Antibody Fv variants against an Asgard HTH iclR-type domain-containing protein

The target is an HTH iclR-type domain-containing protein from the Asgard group.

Target sequence: MDEKKEKNNDELSDMLPTEVMERINLGVVGVSLSMYEEGMTLDELAEVTGIKHDSVKKCLNYLINNRMVKQISVKNTYKVVNFKKMLTLLIELGLIFPISEFKKQPKD

Starting Fv, numbered sequentially along each chain: VH: QVQLQQWGAGLLKPSETLSLTCAVYGGSISGNLWSWIRQPPGKGLEWIGEILSSGSTNYNPSLKSRVTMSVDTSKNQFSLKVSSVTAADTAVYFCARLDKKKGAIDVWGKGTTVTVSS VL: QSVLTQPPSASGTPGQRVSISCSGSSSNYFFNFVWWYQQLPGTAPKLLIFFNKKRPSGVPDRFSGSKSGTSASLAISGLRSEDEADYYCAAVDFSIFGRVFGTGTKVTVL

Co-folded model of the target and the binder:
């Protein structure tokens, strides 16, 4: 799952509030990281998601601050370390099914 | 237009290692994701895994212990190895491009038939 | 093992509409997007639909996709003899961190 979630057209995406765009970017980065057990570099994430480096870095800082992701400085990679919390976030962002009753918590 | 050409040994004995290579034409291996998918005779598609141009991988958990993928950016090629093959590994193997804009495997090689004899 | 379930077969006469379902287990977590592939006999698969309902360039608009909850559907309107093929859905299963293809549906044009 590497492509940004598309809205009706490119003009609509340009008009979205900054907070909404940041949530979309966060979800795409979170999904991409979750797909690679050994983690990804900032460059890899930017390449895979198509999101600018600065925006990817903001997403990573949020995920690190909330203890979902850890930076492994030797390899300069970022890795998911709390999959339950990451799943909860991705469900809240509307990126993972089943979501029949908005904001349901993932099962262990 | 991106085109994929694949090759490798098509007949193996049990316990041997399957080795396939895929060359990318009409585009660069850099900046893209690359995948291998297989299809046993008369059966459905099975995703084997994917690899980034950097070498980072994600493998199907059912195959992960036996699968190795690699990329050679200087040759514009990527490859698959499956160790300790059995008859269950008999299939057509496809290399493919995973397009990040569509999130989809959108360019496929023609396939290589691999048969593991008894 | 992760499974996307499709009916084994579907059929119609030329001009009719055929729908193919694709559903995942409620105990698994799938990403909110489904892809569809057409595989003509003896060939590699071809992408028909991405992100639930978008068509790549060159795919006729008689192919359409939809998704509701854990269930997705591919519809072929104005069925033609060249549509006789195997059709596969695909998704990303977050529970196993992998891509999964559906069980496949053979469409027959009567």
């Amino acid at each position: 799952m590497d492509e940004k979630k598309e809205k009706n057209n490119d003009e609509l995406s340009d008009m979205l509030p900054t907070e909404v765009m940041e949530r979309i970017n966060l979800g795409v980065v979170g999904v991409s990281l979750s797909m690679y057990e050994e983690g990804m570099t900032l460059d890899e994430l930017a390449e895979v998601t198509g999101i600018k480096h600065d925006s990817v870095k903001k997403c990573l800082n949020y995920l690190i601050n909330n203890r979902m992701v850890k930076q492994i400085s030797v390899k300069n990679t970022y890795k998911v370390v709390n999959f339950k919390k990451m799943l909860t976030l991705l469900i809240e962002l509307g990126l993972i099914f089943p979501i029949s009753e908005f904001k349901k918590q993932p099962k262990d | 237009q991106v085109q994929l050409q694949q090759w490798g040994a098509g007949l193996l004995k049990p316990s041997e290692t399957l080795s396939l290579t895929c060359a990318v034409y009409g585009g660069s291996i850099s900046g893209n994701l690359w995948s291998w998918i297989r299809q046993p005779p008369g059966k459905g598609l099975e995703w084997i895994g994917e690899i980034l141009s950097s070498g980072s991988t994600n493998y199907n958990p059912s195959l992960k212990s036996r699968v190795t993928m690699s990329v050679d950016t200087s040759k514009n090629q990527f490859s698959l190895k499956v160790s300790s093959v059995t008859a269950a590994d008999t299939a057509v193997y496809f290399c493919a491009r995973l397009d990040k804009k569509k999130g989809a495997i959108d360019v496929w090689g023609k396939g290589t038939t691999v048969t593991v004899s008894s | 093992q992760s499974v996307l379930t499709q009916p084994p077969s579907a059929s119609g006469t030329p001009g009719q509409r055929v729908s193919i379902s694709c559903s995942g287990s409620s105990s698994n977590y799938f990403f909110n997007f489904v892809w569809w592939y057409q595989q003509l006999p003896g060939t590699a698969p071809k992408l028909l639909i991405f992100f639930n309902k978008k068509r790549p360039s060159g795919v006729p608009d008689r192919f359409s996709g939809s998704k509701s909850g854990t269930s997705a559907s591919l519809a072929i309107s104005g069925l033609r003899s060249e549509d006789e093929a195997d059709y596969y859905c695909a998704a990303v299963d977050f529970s196993i961190f992998g891509r999964v293809f559906g069980t496949g549906t053979k469409v027959t044009v009567l």

All structures here are computer models, and every effect on binding is predicted from them, not measured.

The first variant pairs L:F33Y in CDR-L1 with L:R99L in CDR-L3, and its predicted affinity is lower than that of the starting design. (H: and L: mark the binder's heavy and light chains; target residues have no prefix.) L:F33 only grazes K5, and L:R99 only grazes M35. With a hydroxyl added at one site and a charge removed at the other, the Fv has no reliable placement on the target. Such faint contacts do not explain the loss, and the start remains the incumbent.

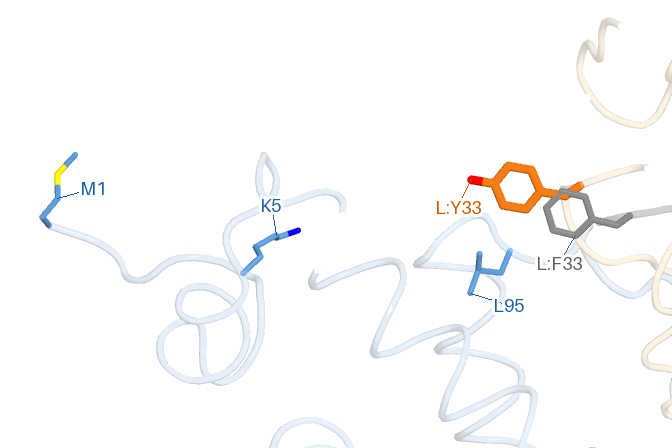
L:F33Y near target M1, K5 and L95, with the old side chain gray, the new one orange and target residues blue. In every panel, a dashed line is a polar contact in that particular model; the text follows the consensus of the predictions, so the two can differ.

L:S26Y, in CDR-L1, weakens predicted affinity. The serine has no lasting contact with the target, and the tyrosine variant yields no dependable complex. A large ring may be hard to accommodate in this loop, but the contacts offer no explanation.

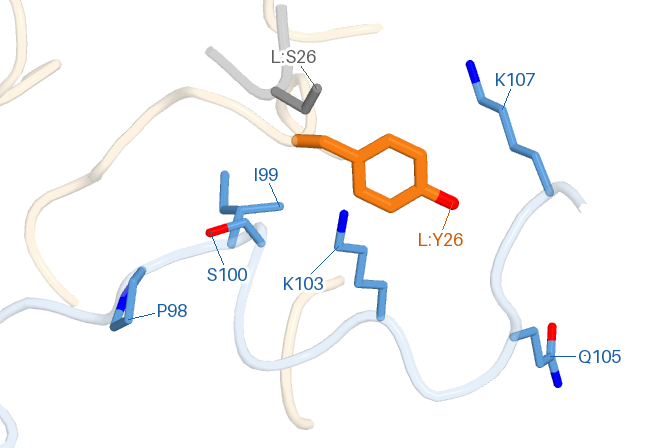
L:S26Y with target P98, I99, S100 and K103.

What L:F51L and L:G98N do together is leave predicted binding about as it was. Neither phenylalanine nor leucine at L:51, in CDR-L2, engages the target steadily. In CDR-L3, the glycine's slight touch on M35 disappears with asparagine, while neighboring L:R99 settles against that methionine. The pair is not carried forward.

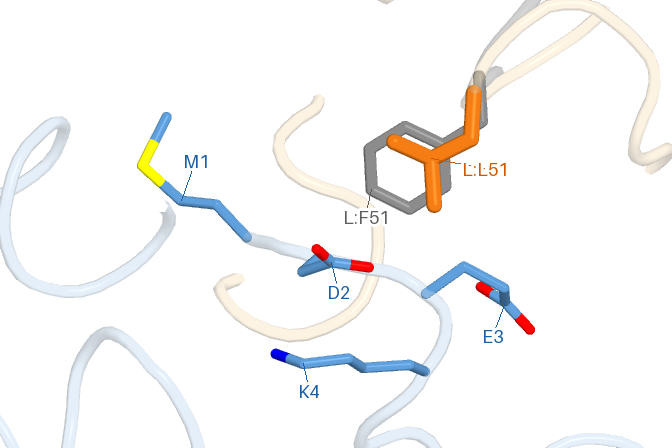
L:F51L with target M1, D2, E3 and K4.

For H:L98W with L:F97L, the predicted call is far better. In CDR-H3, H:L98 has no steady partner, whereas the tryptophan, whose ring carries an NH donor, hydrogen-bonds to the backbone of V48. In CDR-L3, leucine keeps the phenylalanine's packing against S34 and F83. The Fv shifts: H:K100 gains a salt bridge to E47 and L:R99 rests on M35, while H:G31 loses its backbone hydrogen bond to E47, and H:L33 and H:L52 leave V48. The closer engagement of CDR-H3 plausibly helps, but neither mutation is tested alone. This variant becomes the incumbent.

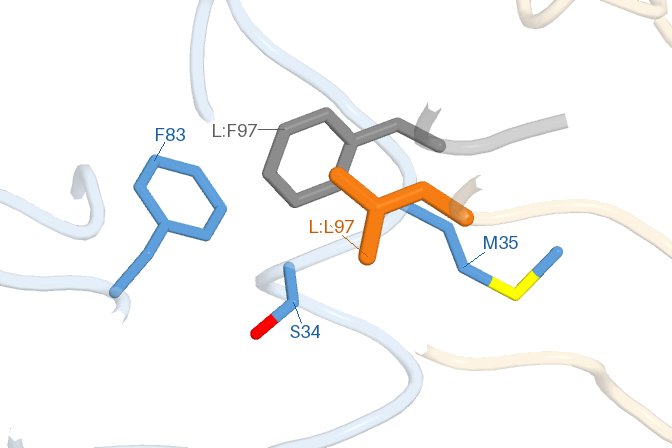
L:F97L with target S34, M35 and F83.

Compared with the new incumbent, the L:L97N variant has lower modelled affinity. The asparagine gives up the leucine's packing on S34 and F83 for a hydrogen bond to the S34 backbone and contact with M35. On the heavy chain, H:L52 regains V48 and H:S54 and H:S56 draw closer to E44, but the H:W98 hydrogen bond, the H:K100 salt bridge and the packing of H:E50 on Y36 are lost. A small amide is probably a poor substitute for a nonpolar side chain beside F83, and the leucine stays.

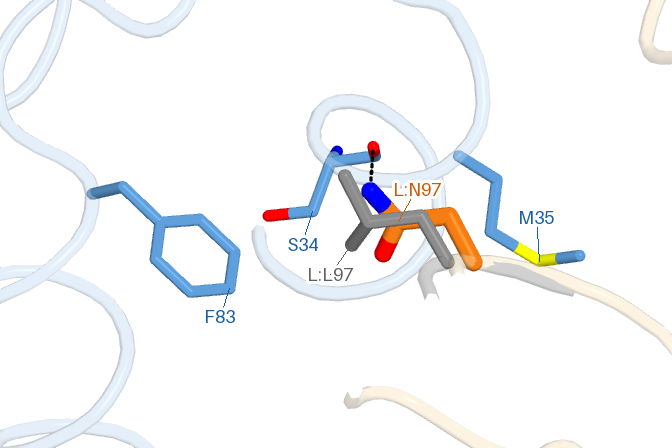
L:L97N with target S34, M35 and F83.

L:F94S, in CDR-L3, greatly weakens predicted affinity. The phenylalanine sits among V31, S34, M86, L87, L90 and I96, a largely hydrophobic patch formed mostly by helices. The serine variant cannot be placed with confidence, probably because so short and polar a side chain leaves that patch uncovered.

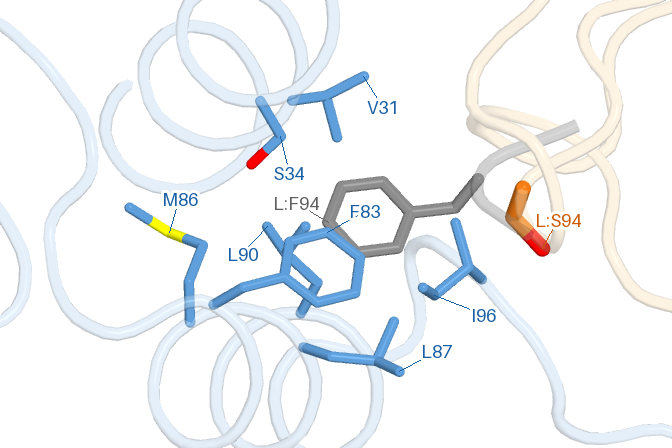
L:F94S with target V31, S34, M86, L87, L90 and I96.

What H:L52Y does is sharply reduce predicted binding. This CDR-H2 leucine lies against Y36 and E44, and with tyrosine no trustworthy binding mode emerges. The space between those target residues may suit a compact aliphatic group better than a long, rigid ring.

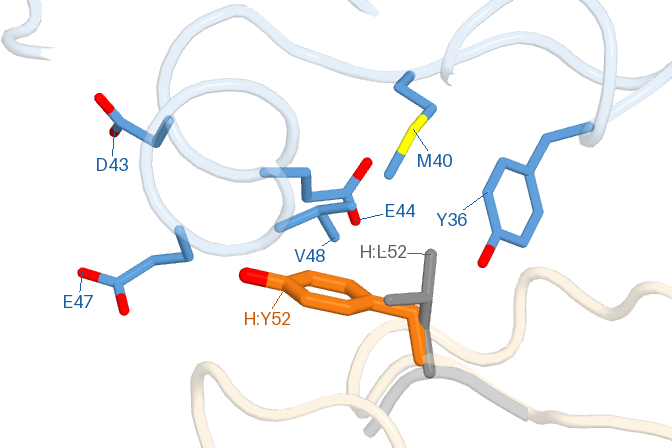
H:L52Y with target Y36, M40, E44 and V48.

On H:L33F with L:R55K, the computed verdict is far worse. H:L33 in CDR-H1 merely brushes Y36, L:R55 in CDR-L2 has no regular target contact, and the variant's position on the target is uncertain. The phenylalanine could crowd the area around Y36, but the contacts do not show which mutation is responsible.

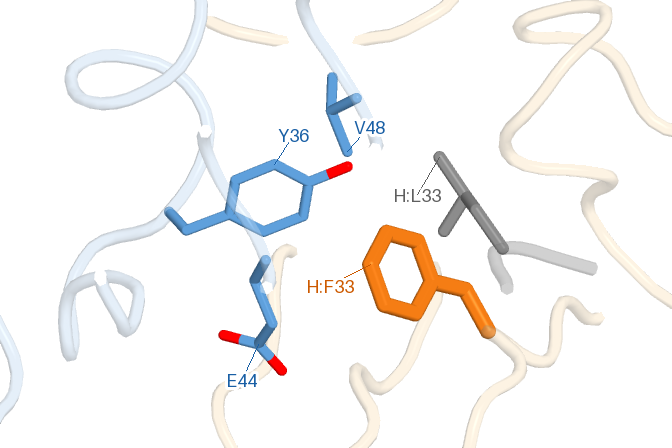
H:L33F with target Y36, E44 and V48.

The expected affinity of the H:S54N variant is far below the incumbent's. The serine, in CDR-H2, hydrogen-bonds to E44. Asparagine can also donate hydrogen bonds, yet it gives no convincing complex, which suggests that the short reach and geometry of the hydroxyl matter more than polarity alone.

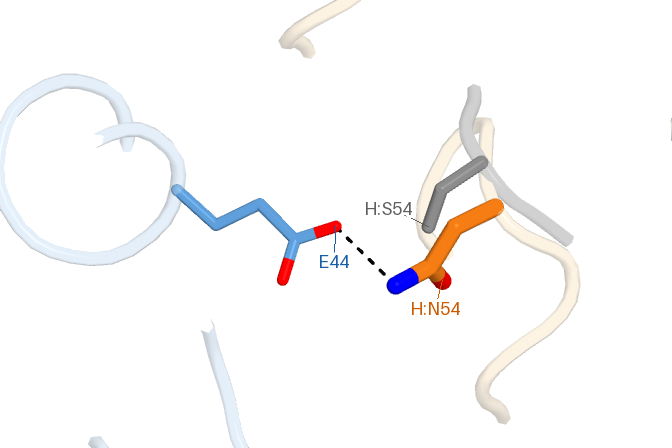
H:S54N with target E44.

Combining H:L52N and H:S56N in CDR-H2 severely weakens predicted affinity. The leucine packs against Y36 and E44, which the serine only skims, and the variant finds no reliable orientation. Asparagine is close to leucine in size but polar. Together with H:L52Y, this hints that H:52 needs both moderate size and nonpolar character, although H:S56N may share the blame.

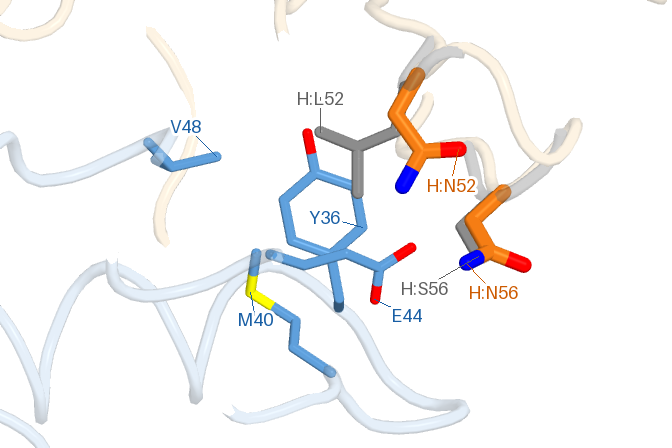
H:L52N and H:S56N laid onto the incumbent's pose, with target Y36, M40, E44 and V48.

The effect of L:F94H and L:R99V, both in CDR-L3, is to cut modelled binding steeply. The first puts a smaller, more polar ring where phenylalanine meets the patch around L87, L90 and I96. The second shortens the side chain that lies along M35. No dependable complex results. The outcome fits the need for a hydrophobic group inferred from L:F94S, though the two mutations cannot be separated.

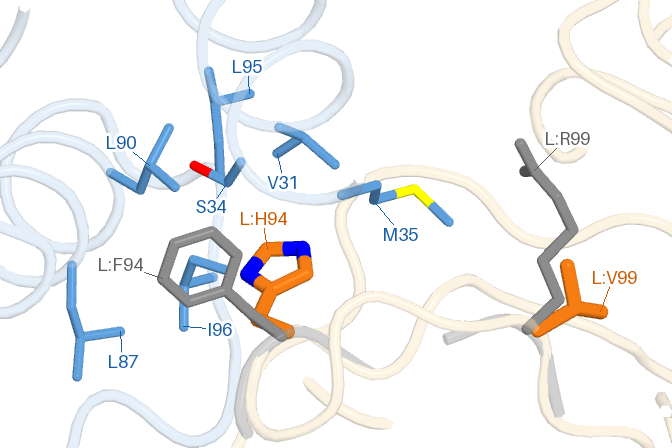
L:F94H and L:R99V laid onto the incumbent's pose, with target V31, M35, L87, L90 and I96.

For H:E50Y with H:S54K, the prediction is far worse. In CDR-H2, H:E50 both hydrogen-bonds to Y36 and packs against it, while H:S54 bonds to E44. A lysine near E44 looks attractive by charge, but the variant has no well-defined placement. Either larger side chain could disrupt closely fitted polar contacts.

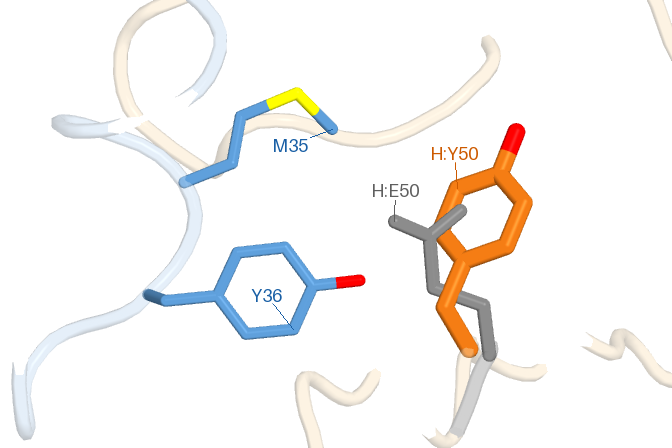
H:E50Y laid onto the incumbent's pose, with target M35 and Y36.

Against the incumbent, the H:N58Y variant shows much lower predicted affinity. This CDR-H2 asparagine hydrogen-bonds to the M35 backbone and nestles against M35 and Y36. Tyrosine probably cannot make that bond within the same space, and the modelled complex becomes uncertain.

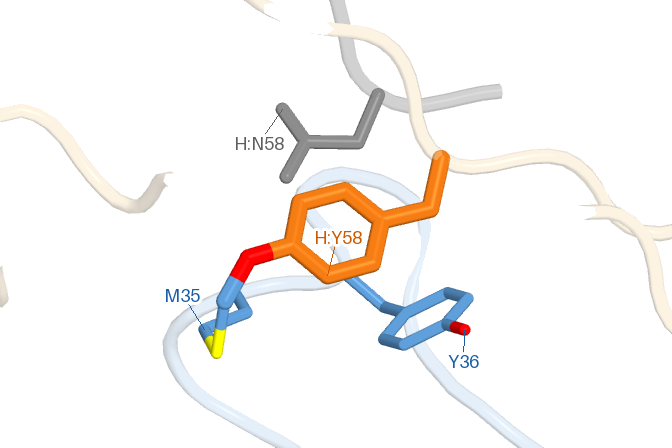
H:N58Y with target M35 and Y36.

Pairing H:N58Y with L:P56N also greatly weakens predicted affinity. The amide that reaches the M35 backbone is again gone, and again no secure binding mode appears. L:P56, in CDR-L2, has no persistent target contact, and replacing it brings no evident rescue. The heavy-chain mutation is enough to account for the result.

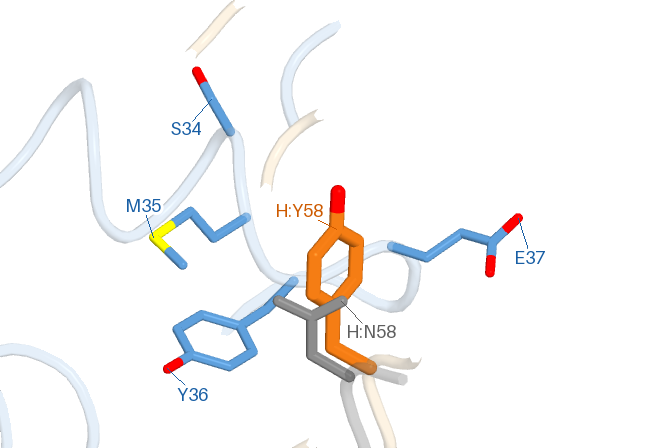
H:N58Y with target S34, M35, Y36 and E37.

What H:T57S and L:Y29W do is reduce computed binding by a wide margin. H:T57 in CDR-H2 makes only glancing contact with Y36, whereas L:Y29 in CDR-L1 lies across L87, I91 and I96. The variant cannot be reliably positioned. The bulkier tryptophan is the likelier cause, since it alters a packed site, but this is not isolated. The incumbent still carries only H:L98W and L:F97L.

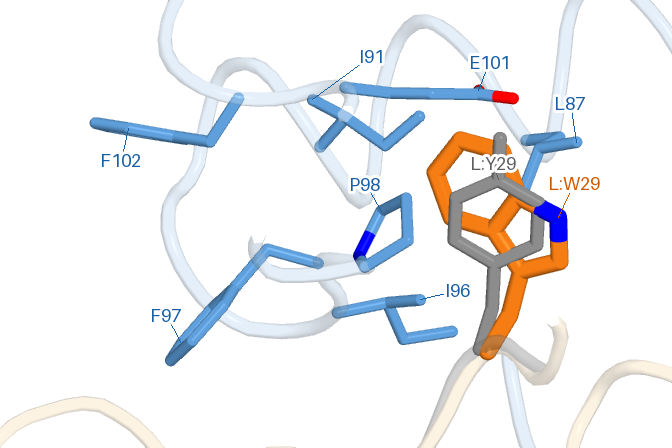
L:Y29W with target L87, I91, I96 and F102.

For L:F31S, in CDR-L1, the predicted call is better. The phenylalanine packs against V28, V31 and L95, while the serine just grazes L95, I96 and F97. The Fv shifts, so that H:L52 meets V48, H:S54 packs against E44 and H:S56 hydrogen-bonds to it. The H:W98 bond to V48, the H:K100 salt bridge to E47 and the packing of H:E50 on Y36 are lost. The same heavy-chain exchange accompanies the unfavorable L:L97N, so it cannot by itself explain the gain. Removing the ring may let CDR-L1 seat more comfortably. This variant becomes the incumbent.

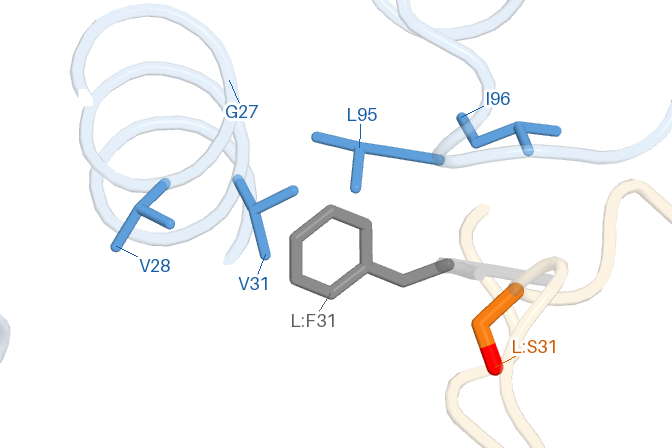
L:F31S with target V28, V31, L95 and I96.

With L:F30Y and L:S31I, both in CDR-L1, predicted affinity is higher than that of the serine-bearing incumbent. L:F30 makes a backbone-to-backbone hydrogen bond with F97, whereas the tyrosine only brushes L95, I96 and F97. The isoleucine turns the serine's faint contacts into packing on V31 and I96. Elsewhere, H:E50 packs against Y36 again, H:W98 rests on V48, and L:F94 trades V31 for L90. Isoleucine may restore hydrophobic contact without the bulk of phenylalanine, but the gain belongs to the pair, and both are kept.

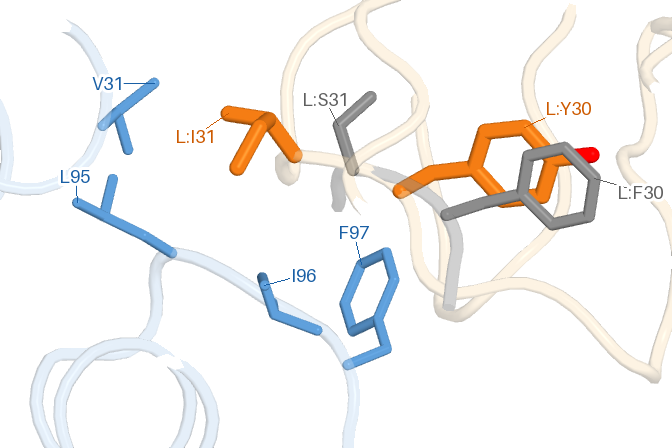
L:F30Y and L:S31I with target V31, L95, I96 and F97.

That variant is the best overall. It differs from the start by H:L98W, L:F30Y, L:F31I and L:F97L, has a confidently modelled interface, and is predicted to bind far better.

Final Fv: VH: QVQLQQWGAGLLKPSETLSLTCAVYGGSISGNLWSWIRQPPGKGLEWIGEILSSGSTNYNPSLKSRVTMSVDTSKNQFSLKVSSVTAADTAVYFCARWDKKKGAIDVWGKGTTVTVSS VL: QSVLTQPPSASGTPGQRVSISCSGSSSNYYINFVWWYQQLPGTAPKLLIFFNKKRPSGVPDRFSGSKSGTSASLAISGLRSEDEADYYCAAVDFSILGRVFGTGTKVTVL

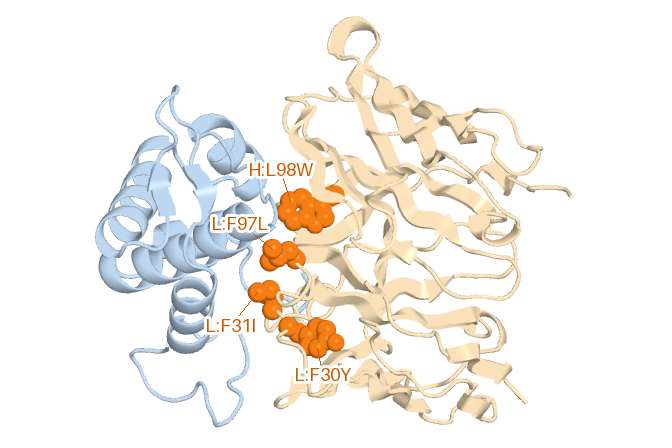
The whole final complex, with the target pale blue, the binder pale orange and the side chains that differ from the start as orange spheres.

On the light chain, the predictions favor nonpolar packing of well-matched size. L:F94 covers S34, L87, L90 and I96, and L:Y29 lies against L87, I96, I99 and F102. Leucine is preferred to asparagine at L:97, beside F83. At L:31, a side chain smaller than phenylalanine is favored, with isoleucine in the best combination. L:V92 and L:R99 cover M35, and L:N32, which is never varied, hydrogen-bonds to the backbone of G94 and L95.

On the heavy chain, they favor keeping CDR-H2 closely fitted around M35, Y36 and E44: glutamate at H:50, leucine at H:52, small hydroxyl groups at H:54 and H:56, and asparagine at H:58. In CDR-H3, H:W98 and H:K100 pack against V48, while framework H:K64 forms a salt bridge with E37.

The predictions argue against enlarging H:L52, H:S54 or H:N58, and against putting small polar residues at L:94 or L:97. Positions without steady target contact also call for care, since a bulky residue at L:26 lowers predicted affinity even though the serine it replaces has no such contact to lose.